Q: The target is a bacterial Xaa-Pro dipeptidase: MLLNRKRLNSIMKQNGLPVLISAKPENAIYLTSYHTMGSRTIKERLTYVIYFGNEGVEPIVICPSVDVRHMRELSWIPENNIMPFTEFKTGNDHGLITDKFGFIADQIRASGFDAGKIGIETSFLSEGLLDSFRQVLPKAEFVDCNKIIKSARAVKTPEEIVRLKEACRITEEGCKVLIEYAKKGALEDEASAHAKAVSMLNGAETIGFCAVGSSYRSAFVHNNPRHEPIREGTVFRFDYGALYEGYWGDLARTFVISRYSQEQRKYHDAIRAAQEAGLSSVKPGVTANDVYMAAVTAGRKYDPDLRREHVGHGLGLEVHEEPILRLGSDQVIESGMVMCVEVGKYIPDIGGFQIEDTILVTDTGIEIFDTLPKDILI

The starting minibinder is: PKTKNALADIKLMFEIAADKSAPQYSTDSDVSSDEIIRDTIKYGVKEGFELEELSKMAGKTVEELDELVK

Co-folded model of the target and the binder:
Amino acid sequence: MLLNRKRLNSIMKQNGLPVLISAKPENAIYLTSYHTMGSRTIKERLTYVIYFGNEGVEPIVICPSVDVRHMRELSWIPENNIMPFTEFKTGNDHGLITDKFGFIADQIRASGFDAGKIGIETSFLSEGLLDSFRQVLPKAEFVDCNKIIKSARAVKTPEEIVRLKEACRITEEGCKVLIEYAKKGALEDEASAHAKAVSMLNGAETIGFCAVGSSYRSAFVHNNPRHEPIREGTVFRFDYGALYEGYWGDLARTFVISRYSQEQRKYHDAIRAAQEAGLSSVKPGVTANDVYMAAVTAGRKYDPDLRREHVGHGLGLEVHEEPILRLGSDQVIESGMVMCVEVGKYIPDIGGFQIEDTILVTDTGIEIFDTLPKDILI
Amino acid sequence: PKTKNALADIKLMFEIAADKSAPQYSTDSDVSSDEIIRDTIKYGVKEGFELEELSKMAGKTVEELDELVK
Repeated sequence: MLLNRKRLNSIMKQNGLPVLISAKPENAIYLTSYHTMGSRTIKERLTYVIYFGNEGVEPIVICPSVDVRHMRELSWIPENNIMPFTEFKTGNDHGLITDKFGFIADQIRASGFDAGKIGIETSFLSEGLLDSFRQVLPKAEFVDCNKIIKSARAVKTPEEIVRLKEACRITEEGCKVLIEYAKKGALEDEASAHAKAVSMLNGAETIGFCAVGSSYRSAFVHNNPRHEPIREGTVFRFDYGALYEGYWGDLARTFVISRYSQEQRKYHDAIRAAQEAGLSSVKPGVTANDVYMAAVTAGRKYDPDLRREHVGHGLGLEVHEEPILRLGSDQVIESGMVMCVEVGKYIPDIGGFQIEDTILVTDTGIEIFDTLPKDILI
Repeated sequence: PKTKNALADIKLMFEIAADKSAPQYSTDSDVSSDEIIRDTIKYGVKEGFELEELSKMAGKTVEELDELVK
């Protein structure tokens, strides 16, 4: 089960929220444990989940009829709570829901929650969908639940950790190929193609981002790999992520091939010192601000002007999740969080410098998922 | 207390909040501009900045900042 049920129920109770309706694909995957690339990418036929904050009440799923058998195979939700709908009547639609909003409303009314707070994903749903819910549940006070679900997702379940570790392993195998081909002086796009192939053969569903650049191109944060050689003495940077069973890997490294300048070493030392100090500061009970300050303070010993929007983020079904490791955030780091700790500086005419690890927060510190080298020279 | 780094960090965070629609540094987390501003104000006050100073840096009135930190 991907869902951290105890945590979500606790957060819902703290917010006086007895029920929510979720349709955002990543949240529906989280609540049901049902993931396919189709369910993530096809947005005109959403899966709806009625989720009750009371452990004695099981969720109700309203899914496209084409998905119902597959969802019943993969989901932890009781088979009788997984309800197929169709947008069209075909004459063979026995037992299918043809009025999904009416059905959802009927379930909420039957549970006694139609005249109070109902969570809904207001930042995801269109105004038309919001109006449909308001029409069928006119007594409800709809409140945004995006933040509540994200807070629950921040602390990973054992199954989520297994998937995230595998996503990181698959991503790391691609990164090893990027390093191998860079040492041979391959083209950026050639090295990238080989990395993607290895990650796909190792079980990736897709490669979500592949920012690879040499020389001045390394300073473009999201540089698409070009048909340009990776040259000795220039900065080589990658930021690379594969998707595995719905979960992201996210790793970055910076190298210089064969030889480096004092200026290149200065900036590399700064971001490495910052990133390693950030890692060392992470433990249960510190704040996101504490990690941010530890990282930038250490890096500033080498580069006094080092500063960042953040020095890391949560990772899961989305590439950026809670916590965000930024200035002034009081968000407390908790055991079971999975996050990226990253520091970067992108300097026109010199290069882009970035180091990123994926970690699990343990009861006493961290577990680093990758083993990629951090020394400047390859 | 009001170091050069604290001042520069505060200014950067207000600039990021103002330029939310054109992200340059990372793909978006769900951190809103208001949340960034609120946290930056809290940090700035802890570092010894007056609310009036923070108001000028943020390009907002003191009343707007007071409303955000409620």

A: All structures and binding effects here are predictions rather than measurements, and they may be mistaken.

Q: The first trial is D9->P. What does this binder residue touch, and what happens?

A: D9, in helix 1, forms salt bridges with target R300 and R307. With proline, computed binding goes down sharply, so the starting design remains the reference. No reliable bound arrangement emerges. Proline removes the negative charge and probably also distorts the helix.

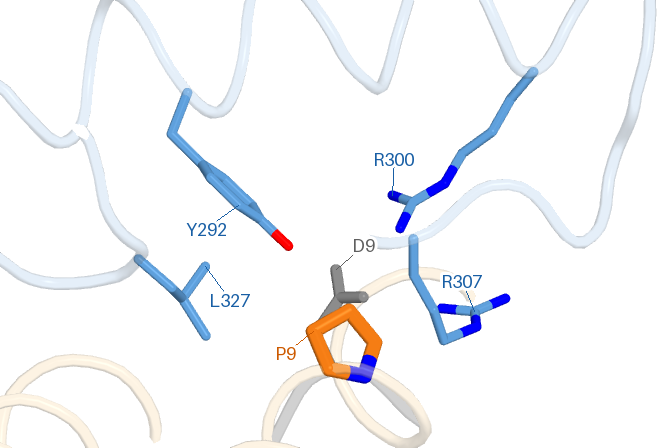
D9->P overlaid on the earlier pose near target R300 and R307, with the old side chain gray, the new one orange and target residues blue. Only one of the repeated predictions is pictured each time, with dashes for its possible hydrogen bonds; the discussion ignores those that don't recur across predictions.

Q: What about D28->F in the binder's loop?

A: D28 only grazes target H320. The change is predicted to stabilize the complex, and this design becomes the reference. F28 rests against target E309, H310 and R326, suggesting that a nonpolar ring covers this surface better than a small acid. Binder L12 and Y25 now reach target E309, and binder T27 reaches H313. Meanwhile, binder D9 and L12 let go of target R307, and binder M13 leaves Y292.

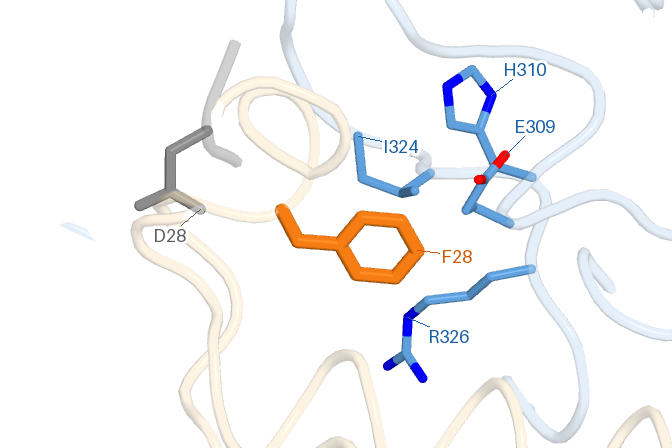
D28->F near target E309, H310 and R326, with the old binder overlaid on the new pose.

Q: And its neighbor, with T27->I?

A: T27 hydrogen-bonds to target H310 and also lies against H313, H320 and I324. Predicted binding is about the same, so the reference keeps threonine. Isoleucine touches the same residues without the hydrogen bond, which suggests that filling this space matters more than the hydroxyl.

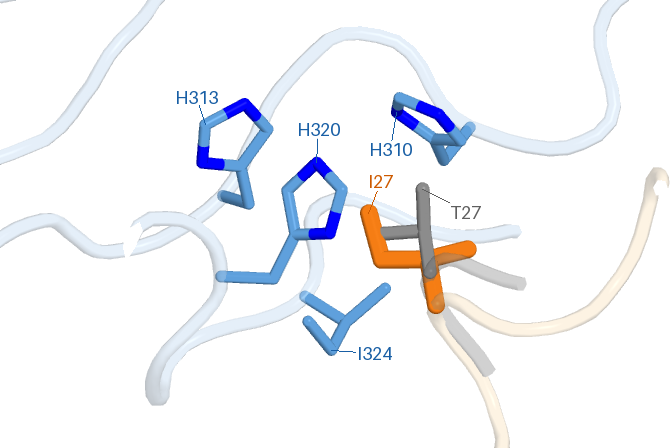
T27->I among target H310, H313, H320 and I324.

Q: How does N5->W fare in helix 1?

A: Binder N5 leans on target R300 and hydrogen-bonds to R307. The change is expected to hurt and is dropped. Tryptophan contacts target R300 and P304, but the hydrogen bond disappears, as does binder A8's contact with R307. The added surface apparently does not repay those losses.

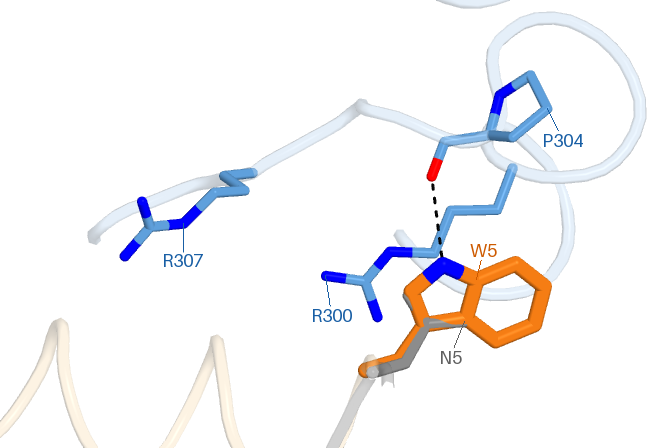
N5->W beside target R300, P304 and R307.

Q: What does Y43->F do in helix 2?

A: Binder Y43 sits against target L327. The predicted effect is neutral, and the reference stands. Phenylalanine keeps that contact and adds target M293, so the tyrosine hydroxyl seems dispensable on this hydrophobic patch.

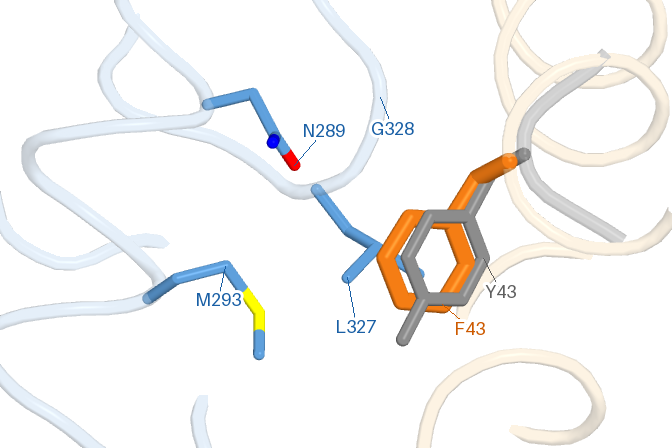
Y43->F beside target M293 and L327.

Q: What happens with F28->L?

A: In the reference, this loop residue meets target E309, H310 and R326. Computed binding holds roughly steady, and F28 stays. Leucine settles against target E309 and I324, suggesting that the position needs nonpolar bulk but not necessarily a ring.

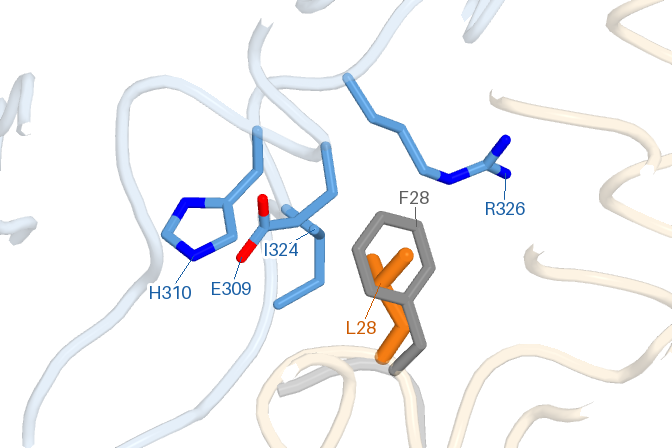
F28->L near target E309, H310, I324 and R326.

Q: And D39->L in helix 2?

A: Binder D39 makes a salt bridge with target R326 and touches G328. Predicted binding is far weaker with leucine, which is not kept. The binder cannot be placed with confidence, so its new contacts are unknown. Losing the charge pair is a plausible cause.

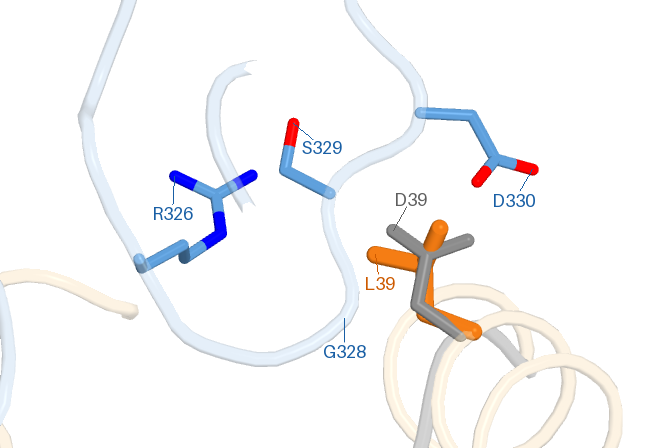
D39->L near target R326 and G328.

Q: What about D39->Y?

A: This replaces the same aspartate beside target R326 and G328. The predicted effect is strongly negative, leaving the reference as it is. Again there is no dependable pose. Tyrosine can form hydrogen bonds, but its neutral hydroxyl is probably a poor substitute for a carboxylate.

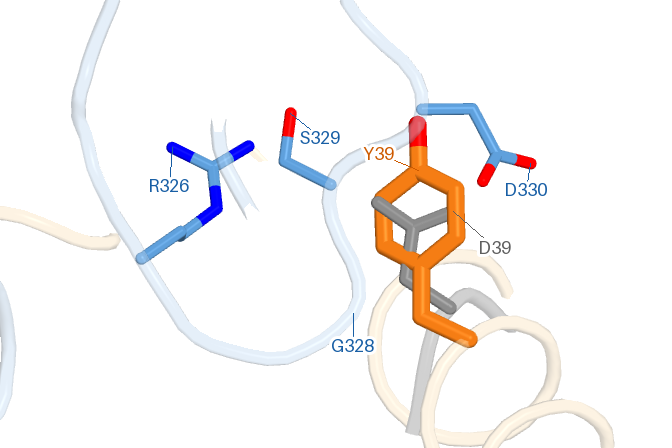
D39->Y near target R326, G328 and S329.

Q: And D39->W?

A: Tryptophan also gives up the acid paired with target R326. It is predicted to destabilize the complex severely, so D39 stays. Its placement is uncertain too. All three replacements are uncharged and larger than aspartate, so lost charge, crowding near target G328, or both could be responsible.

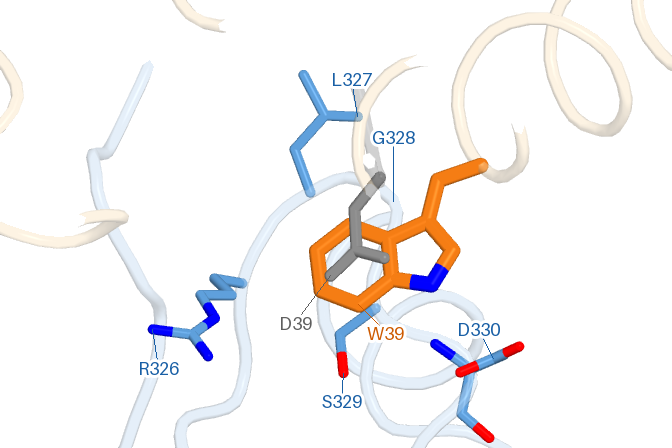
D39->W near target R326, L327 and G328.

Q: How does L12->V turn out in helix 1?

A: Binder L12 lies against target E309. Computed binding goes down, and leucine is retained. Valine only brushes E309, while binder M13 shifts from that residue to target R326. Binder T27 also loses its hydrogen bond to target H310 and its contact with H313. Valine's shorter reach is a likely cause, and its lower helix preference may contribute.

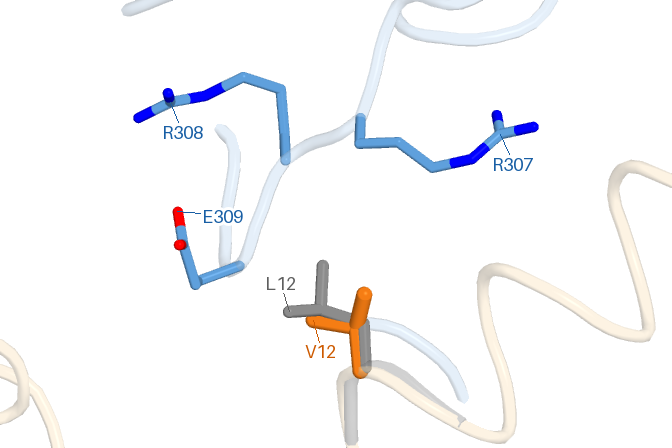
L12->V beside target R307, R308 and E309.

Q: What does Y43->W do?

A: The reference still has tyrosine resting on target L327. With tryptophan, predicted binding is stronger, making this the new reference. W43 covers target M293, L327 and G328 and hydrogen-bonds to N289. Since phenylalanine also reaches M293 without benefit, the gain probably comes from the broader ring, its hydrogen bond, or both.

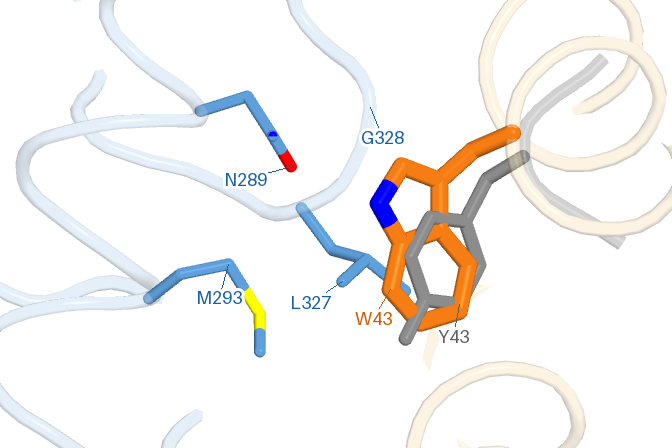
Y43->W among target N289, M293, L327 and G328.

Q: What about D9->N?

A: In this reference, binder D9 forms a salt bridge with target R300. The change is expected to hurt greatly and is discarded. Asparagine still hydrogen-bonds to R300 and touches target L327. Because it is nearly the same size as aspartate, the likely explanation is the missing negative charge, which proline also lacks.

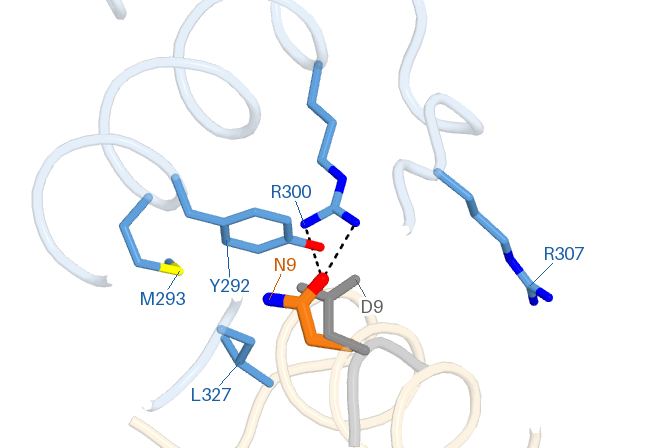
D9->N near target R300, R307 and L327.

Q: And V31->Y in the loop?

A: Binder V31 makes only glancing contact with target I324 and R326. The predicted effect is negative, so valine stays. Tyrosine engages both residues more fully, and binder D9 and L12 regain target R307. These added contacts do not explain the decline.

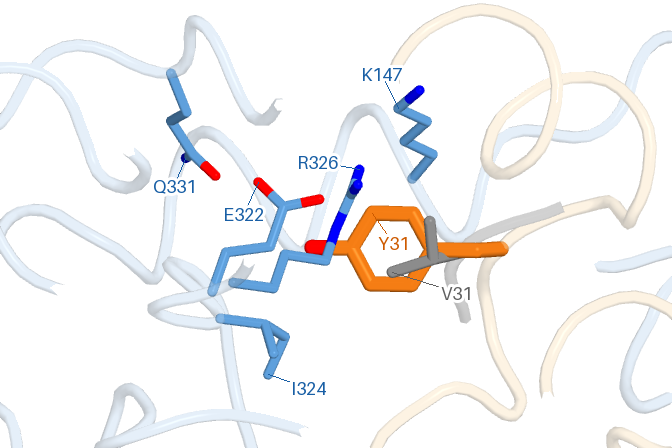
V31->Y beside target I324 and R326.

Q: What happens with S55->L in helix 3?

A: Binder S55 has no consistent contact with the target. Computed binding is essentially unchanged, and the reference keeps serine. Leucine finds no steady partner either. Contacts appear elsewhere, including a salt bridge from binder K42 to target D330, but bring no clear predicted benefit.

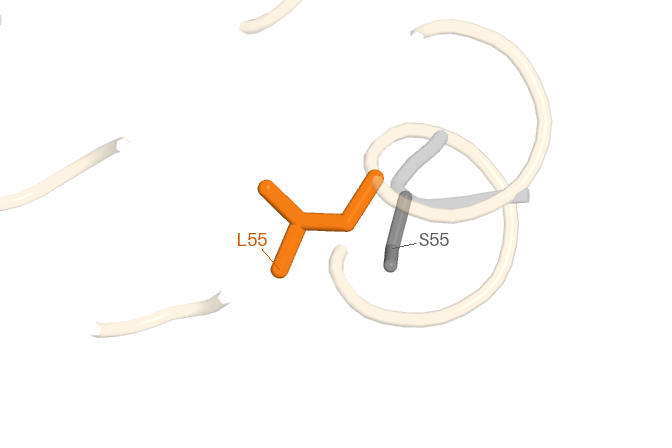
S55->L, with no target residue near enough to be drawn.

Q: How does E35->K fare in helix 2?

A: Binder E35 forms salt bridges with target K147 and R326. Predicted binding is weaker, so glutamate is retained. Lysine pairs with target D330 but puts a positive charge near R326, while binder D39 ends up close to the similarly negative D330. The lost bridges and these repulsions probably outweigh the new pairing.

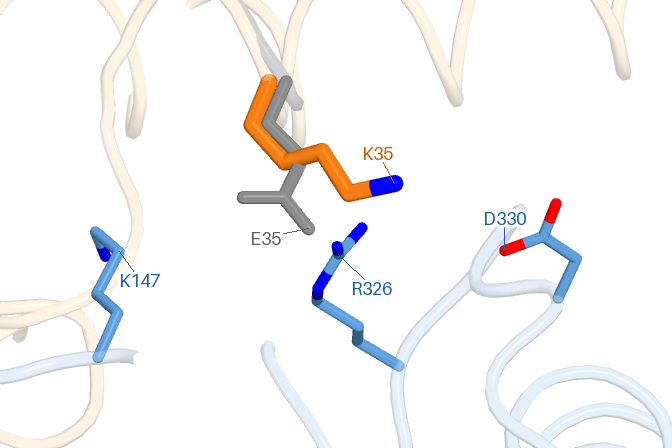
E35->K near target K147, R326 and D330.

Q: Which design comes out best overall?

A: The one carrying D28->F and Y43->W, with a confidently modelled interface and far stronger predicted binding than the start. Its sequence is: PKTKNALADIKLMFEIAADKSAPQYSTFSDVSSDEIIRDTIKWGVKEGFELEELSKMAGKTVEELDELVK

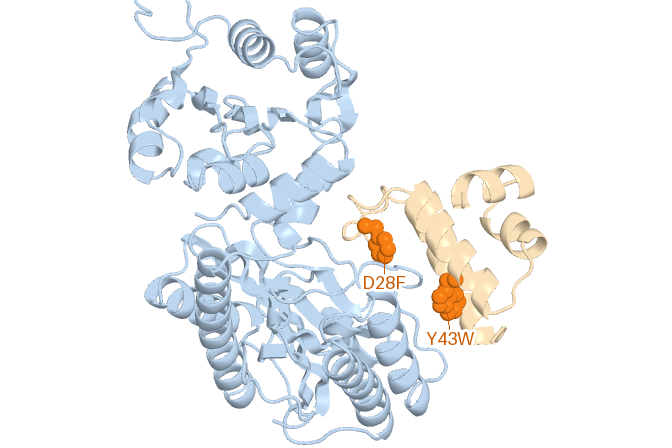
The whole final complex, with the target pale blue, the binder pale orange and the side chains from D28->F and Y43->W as orange spheres.

Q: What does this target want from a binder?

A: The predictions favor acids facing the target's basic residues: binder D9 against R300, D39 against R326, and E35 against K147 and R326. They also favor nonpolar bulk at binder position 28, where phenylalanine and leucine serve about equally near target E309. At binder position 43 they prefer tryptophan, which covers target M293 and L327 while hydrogen-bonding to N289.

In support, they favor keeping binder N5 for its hydrogen bond to target R307 and binder L12 for its reach to E309. Binder position 27 accepts threonine or isoleucine among the target's histidines, and position 55 accepts serine or leucine.

The predictions argue most strongly against giving up binder D9 or D39, even for an amide as similar as asparagine at position 9. They also disfavor reversing the binder's charge at 35, shortening L12, or placing a large aromatic at 5 or 31, where touching more of the target does not mean stronger computed binding.